# A minibinder for Streptomyces RibD

The target is the riboflavin biosynthesis protein RibD from Streptomyces.

Target sequence: MGYIASGISMSLDGFVTGPGPTRERPLGARGGALRRWLDEPMATGDRVLLAGMRARTGAVVMGRNGYAPYEGGTAGPLGPTPCVVLTHTPPKPDEVGAPEVFTFVTGGIGEALERAGELAGGKDVVLHGASPVQQALRAGLVDELCVSLTPVILGSGTRLFDNLEGVHVQLERLQVVMSPGVTHLRFLVSR

Starting binder: DNIIVFEDFDDPDEYIEALKQFLKNIRPYSGLDDDELYELAKDIYNKYIKKPKDFFDFFFDFF

Folding the sequences together gives this model.
Amino acid sequence: MGYIASGISMSLDGFVTGPGPTRERPLGARGGALRRWLDEPMATGDRVLLAGMRARTGAVVMGRNGYAPYEGGTAGPLGPTPCVVLTHTPPKPDEVGAPEVFTFVTGGIGEALERAGELAGGKDVVLHGASPVQQALRAGLVDELCVSLTPVILGSGTRLFDNLEGVHVQLERLQVVMSPGVTHLRFLVSR
Amino acid sequence: DNIIVFEDFDDPDEYIEALKQFLKNIRPYSGLDDDELYELAKDIYNKYIKKPKDFFDFFFDFF
Repeated sequence: MGYIASGISMSLDGFVTGPGPTRERPLGARGGALRRWLDEPMATGDRVLLAGMRARTGAVVMGRNGYAPYEGGTAGPLGPTPCVVLTHTPPKPDEVGAPEVFTFVTGGIGEALERAGELAGGKDVVLHGASPVQQALRAGLVDELCVSLTPVILGSGTRLFDNLEGVHVQLERLQVVMSPGVTHLRFLVSR
Repeated sequence: DNIIVFEDFDDPDEYIEALKQFLKNIRPYSGLDDDELYELAKDIYNKYIKKPKDFFDFFFDFF
């Protein structure tokens, strides 16, 4: 099985959304600032980082909130790339518009990551969302952590590094990619 | 040490070299020699950088 990795934009004070995220406003209030570095024209280093992350991804693990935008749709977030959805409340089979893309798992983050590894075709599994990242960190299952640190203080919202009481991990710096709107930090998680 | 400070450049060879730096230390690719990494980086450049609109489907929601 390849690496289990994550990549996510984060405010300087640790938030991956502003307050009050909804289906219609998934980044919450003022959360658009987290994604400004994606506006065209993108810096060349940012394009390289994204291209590399896309190319390494053989499967995705997400929660129910990550799946919600694709409910009933005919494609997944990365086209045909497999997605494993960790949820206690899987949809009925006739509610899934792209059943060849989405697999639903109810047995926890370990089961979700194992299933995603089987689907990844020798590539990496990428975690999507704060909750799957937190669960995988608590389980000691994250190999690489990539944080796209943005020059904003949000003050509240969904905190990436939350629900980690008692978790202590050492990080080895793999790469730093700096551009005007964001600093990408890639770390290997030490075991 | 892979500390990369990127400014704007548009040369395909600069993109390919930067992609090689990204790919080092990723398990599927950690055993590749320099020529193999170059060919992989070139394929990634052609697929995801040379065609920017195809590059940006849903992937931004992950960041």

Every structure and outcome here is a computed prediction, not a laboratory measurement.

## The two ends of the binder

The first design changes binder isoleucine 3 to arginine and isoleucine 4 to serine. Ile3 rests on target Arg173, while Ile4 touches target Gln175 and forms backbone hydrogen bonds with Val176 and Met178. The mutations are expected to leave affinity intact, and the starting binder remains the parent. Neither new residue holds a steady contact, suggesting that this segment contributes little here.

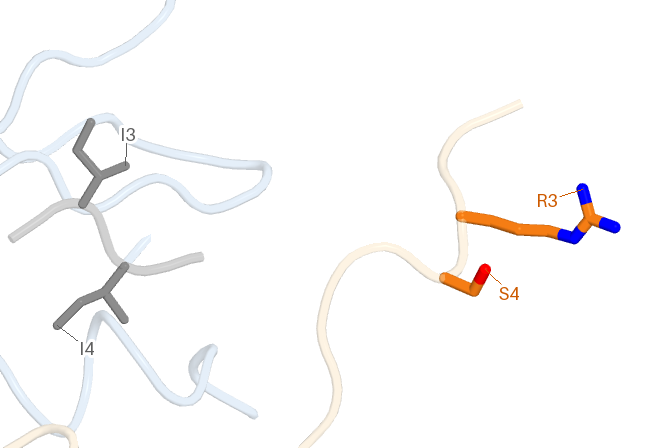
Isoleucine 3 to arginine and isoleucine 4 to serine, with old side chains gray and new ones orange; target residues, elsewhere blue, are too distant to appear. Only one of the repeated predictions is pictured each time, with dashes for its possible hydrogen bonds; a bond that most other predictions lack is treated as absent in the text.

At the other end, phenylalanine 62 to isoleucine replaces a ring lying against target Val60, Pro77, Val126 and His128. No change in binding is predicted, and the parent stands. Isoleucine reaches only Pro77 and His128, so the ring's wider coverage seems dispensable.

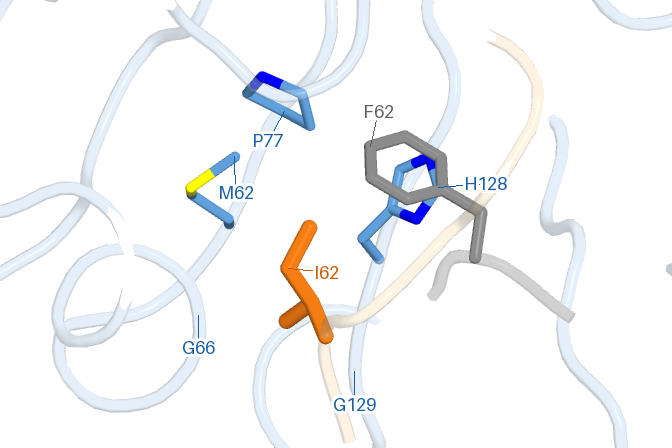
Phenylalanine 62 to isoleucine, with target Met62, Gly66, Pro77, His128 and Gly129.

Phenylalanine 60 to lysine alters a residue that touches target Leu38, Met42 and Leu50 and hydrogen-bonds through its backbone to Arg35. All told, the variant is modelled to bind no differently and is set aside. Lysine keeps only Leu38, probably through its hydrocarbon stem.

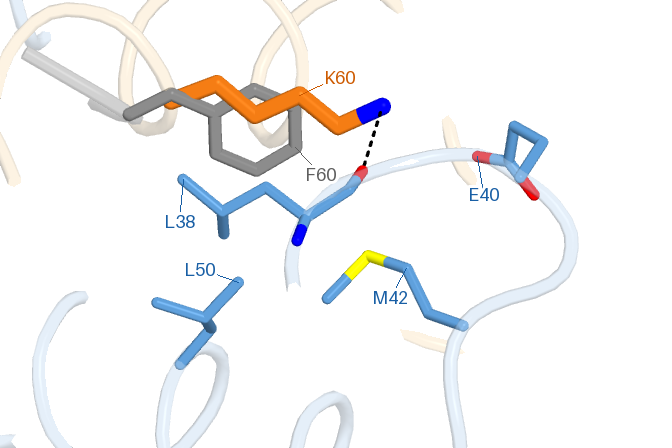
Phenylalanine 60 to lysine, with target Leu38, Glu40, Met42 and Leu50.

## Around the first helix

The next design pairs glutamate 7 to arginine with tyrosine 15 to tryptophan. The Glu7 backbone bonds to target Thr44; Tyr15 covers target Thr44, Arg47 and Val48 and hydrogen-bonds to Arg47. The pair has no predicted effect on binding and is dropped. Arg7 only grazes the target, while tryptophan preserves the packing, which may matter more than the lost hydrogen bonds.

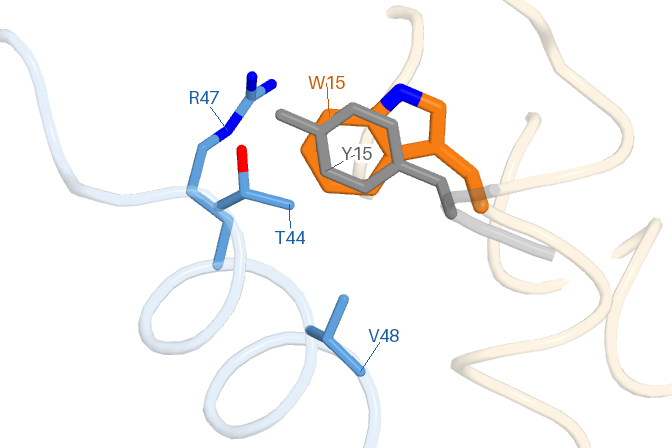
Tyrosine 15 to tryptophan, with target Thr44, Arg47 and Val48.

Phenylalanine 22 to tryptophan comes with asparagine 25 to tyrosine. Phe22 sits against target Leu49, Gly52, Met53 and Arg186, whereas Asn25 skims target Tyr3 and Leu174. Affinity is expected to hold level, so the parent stays. Trp22 retains most of the packing and Tyr25 reaches target Gln175 and Arg186, but the added bulk apparently brings no net benefit.

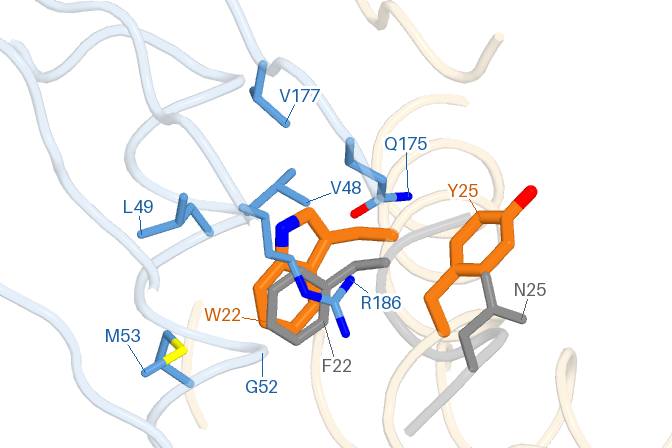
Phenylalanine 22 to tryptophan and asparagine 25 to tyrosine, with target Val48, Leu49, Gly52, Met53, Gln175 and Arg186.

Another design combines phenylalanine 22 to tyrosine with phenylalanine 59 to alanine, removing a ring from target Leu50, Met53, Arg54 and Leu78. Computed binding shows no change, and neither mutation is kept. Tyr22 meets target Val48, Leu49, Gly52 and Gln175, while Ala59 makes scant contact. Position 22 seems to accept various aromatic rings, although opposing effects could cancel.

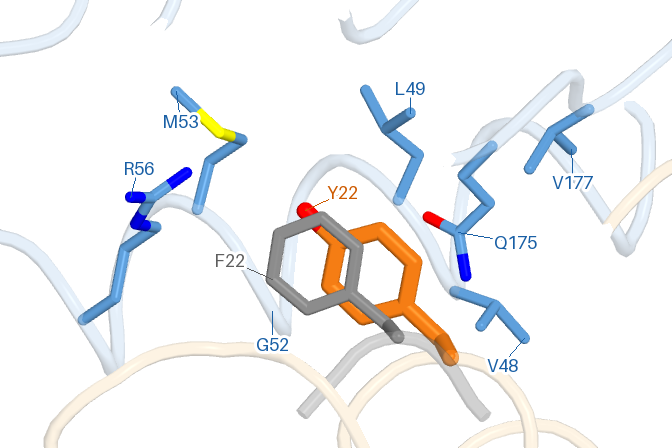
Phenylalanine 22 to tyrosine, with target Val48, Leu49, Gly52 and Gln175.

## The third helix

Phenylalanine 58 to leucine replaces a ring touching target Tyr70 and Pro77. This variant is predicted to bind much as the parent does and is not adopted. Leucine holds only Pro77, suggesting that the Tyr70 contact adds little.

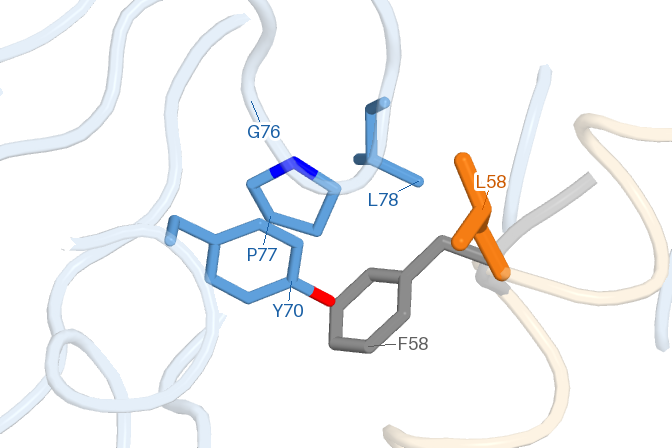
Phenylalanine 58 to leucine, with target Tyr70, Gly76, Pro77 and Leu78.

Phenylalanine 55 to leucine changes a side chain resting on target Leu50 and Ala51. The modelled effect on binding is neutral, leaving the parent in place. Leucine keeps Leu50, and binder Phe58 shifts onto target Leu50 and Met53, perhaps compensating for the smaller neighbor.

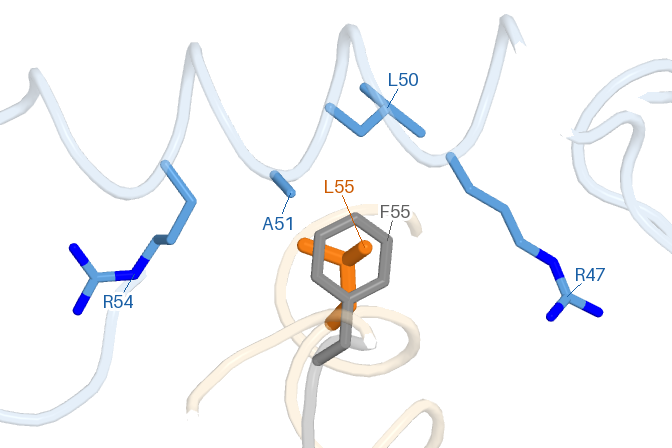
Phenylalanine 55 to leucine, with target Arg47, Leu50, Ala51 and Arg54.

## The second helix and the loop before it

Isoleucine 44 to valine removes one carbon from a side chain facing target Ala51 and Ala55. The mutation is expected to raise affinity, and this design becomes the parent. Valine keeps Ala51, while binder Phe22 trades target Met53 for Val48, Gln175 and Val177. The shorter side chain may let the binder settle differently against the target helix.

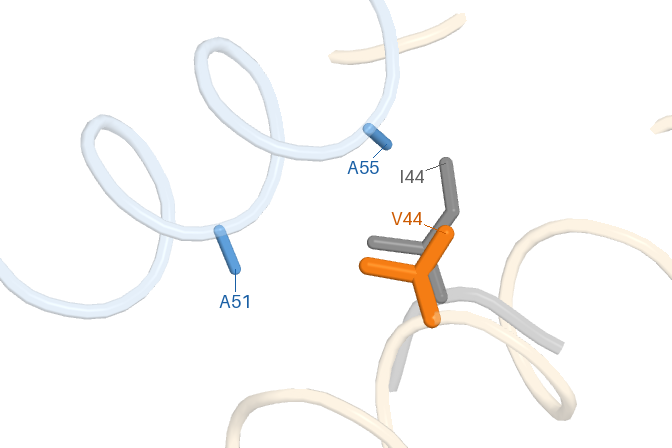
Isoleucine 44 to valine, with target Ala51 and Ala55.

On this parent, asparagine 25 to threonine accompanies proline 28 to isoleucine. The Asn25 backbone bonds to target Arg186, and Pro28 touches target Arg56 and Asp124. The predicted change in binding is an increase, and both mutations carry forward. Thr25 hydrogen-bonds to Arg186 through its side chain, and Ile28 adds target Lys123 to proline's contacts. The hydroxyl, the wider packing or a freer backbone could each contribute; neither mutation is tested alone.

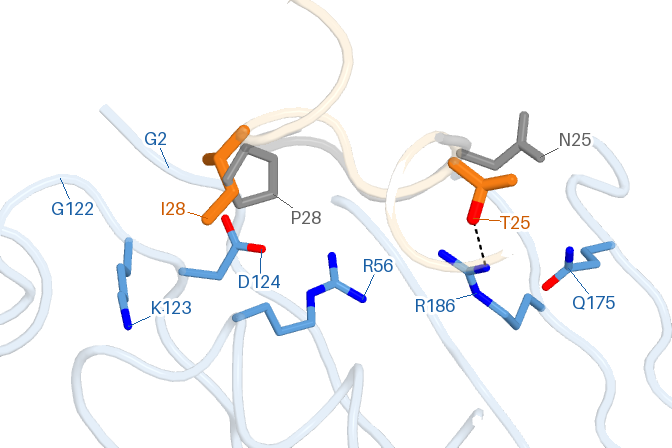
Asparagine 25 to threonine and proline 28 to isoleucine, with target Arg56, Lys123, Asp124 and Arg186.

Tyrosine 29 to leucine replaces a residue that lies on target Arg56 and hydrogen-bonds to the backbone of Ala55. All told, the variant is predicted to bind more weakly, so Tyr29 stays. Leucine finds no steady contact, probably because it has neither a hydroxyl nor a flat ring to lay against arginine.

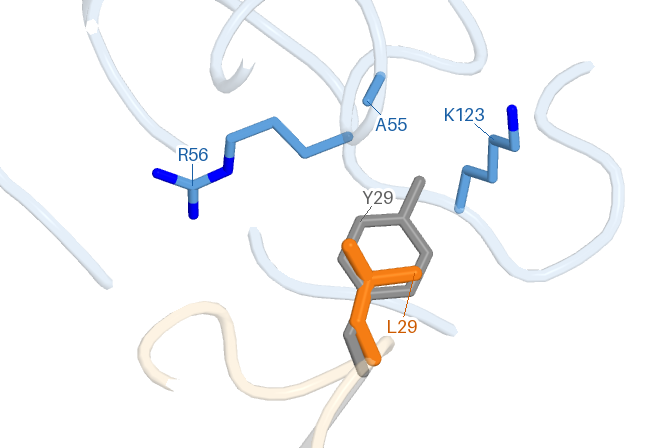
Tyrosine 29 to leucine, with target Ala55, Arg56 and Lys123.

## The third helix and the outer loops

Phenylalanine 59 to alanine now appears alone, in a parent where the ring touches target Leu50 and Arg54. It has no computed effect on binding and is not retained. Alanine loses contact, but binder Phe62 gains target Pro77 and binder Phe63 bonds to target Ser9, possibly offsetting the loss.

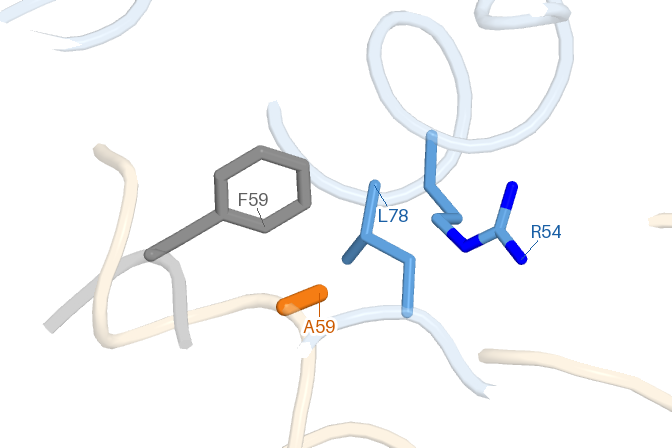
Phenylalanine 59 to alanine, with target Arg54 and Leu78.

Proline 52 to alanine is paired with phenylalanine 60 to leucine. Pro52 meets target Arg47, and Phe60 meets target Arg35 and Leu38. The pair is expected to leave affinity unchanged, and the parent stands. Ala52 only brushes Arg47, while Leu60 keeps Leu38 and bonds through its backbone to Arg35, so a ring seems unnecessary here.

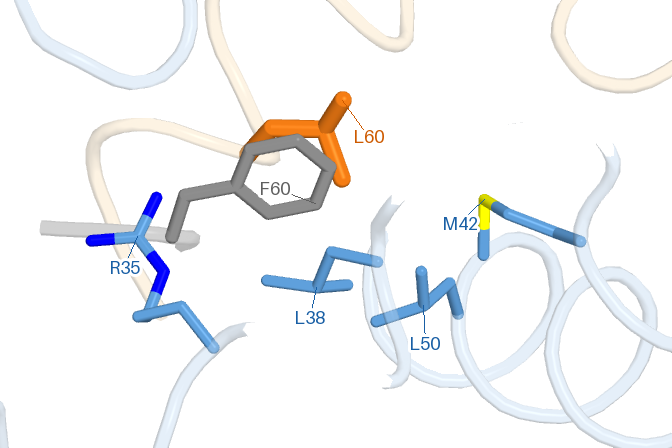
Phenylalanine 60 to leucine, with target Arg35, Leu38, Met42 and Leu50.

Phenylalanine 56 to leucine, at a position touching target Met42 and Leu50, comes with phenylalanine 60 to arginine. Again no change in binding is predicted, and neither is kept. Leu56 retains Met42, while Arg60 keeps target Leu38 and forms a salt bridge with Asp39. The cost of stripping water from the charges may cancel that gain.

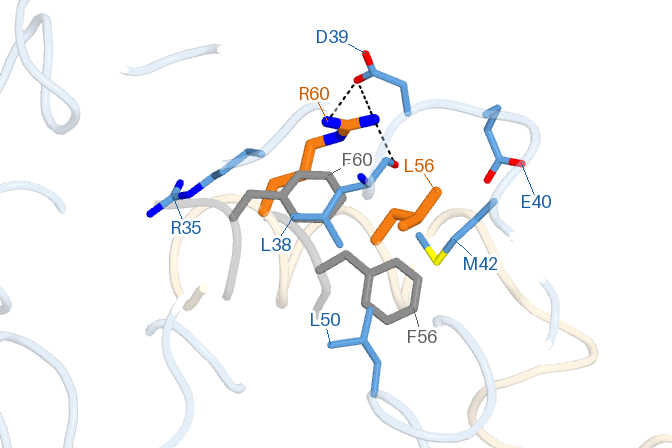
Phenylalanine 56 to leucine and phenylalanine 60 to arginine, with target Arg35, Leu38, Asp39, Met42 and Leu50.

Phenylalanine 9 to threonine is combined with aspartate 61 to glutamate. Phe9 rests on target Thr44 and bonds to it through the backbone, while Asp61 grazes target Pro26. All told, the variant is predicted to bind far more strongly, and both mutations are kept. Thr9 retains only the backbone bond, and Glu61 lightly touches target Pro26, Tyr70 and His128. These contacts do not explain the gain, and neither mutation can be credited alone.

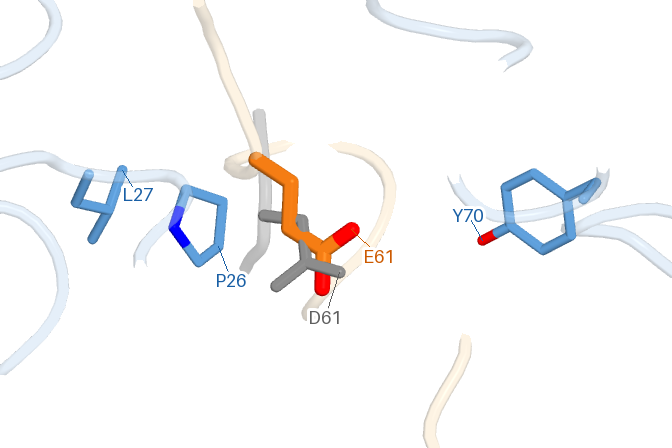
Aspartate 61 to glutamate, with target Pro26, Leu27 and Tyr70.

## The whole interface

The best design carries Thr9, Thr25, Ile28, Val44 and Glu61. Its interface is confidently modelled, and it is predicted to bind far better than the starting binder.

Final sequence: DNIIVFEDTDDPDEYIEALKQFLKTIRIYSGLDDDELYELAKDVYNKYIKKPKDFFDFFFEFF

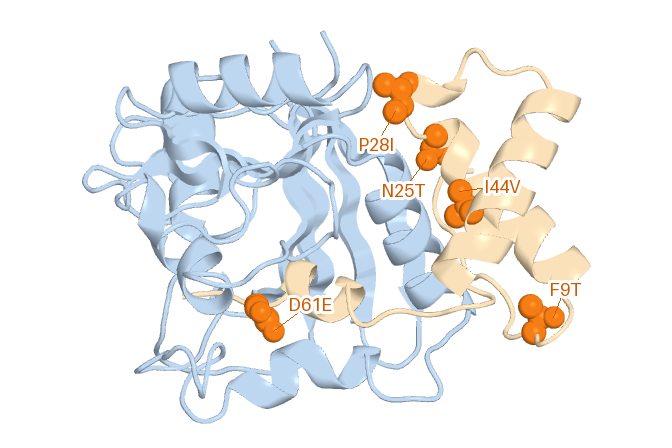
The final complex, with the target pale blue, the binder pale orange and mutated side chains as orange spheres.

The predictions favor a binder that covers the target helix from Thr44 to Arg56, using aromatic residues at binder positions 15, 22 and 48 and valine rather than isoleucine at 44. Tyrosine at 29 suits target Ala55 and Arg56, and leucine there is the substitution to avoid. Binder Thr25 and Ile28 are favored together, offering a hydroxyl to target Arg186 and a branched hydrocarbon to Arg56, Lys123 and Asp124. Binder Thr9 and Glu61 are also favored as a pair, for unclear reasons.

Larger rings on the binder's first helix bring no predicted gain in the combinations tried. Its third helix covers hydrophobic target surface, yet no single phenylalanine there appears essential.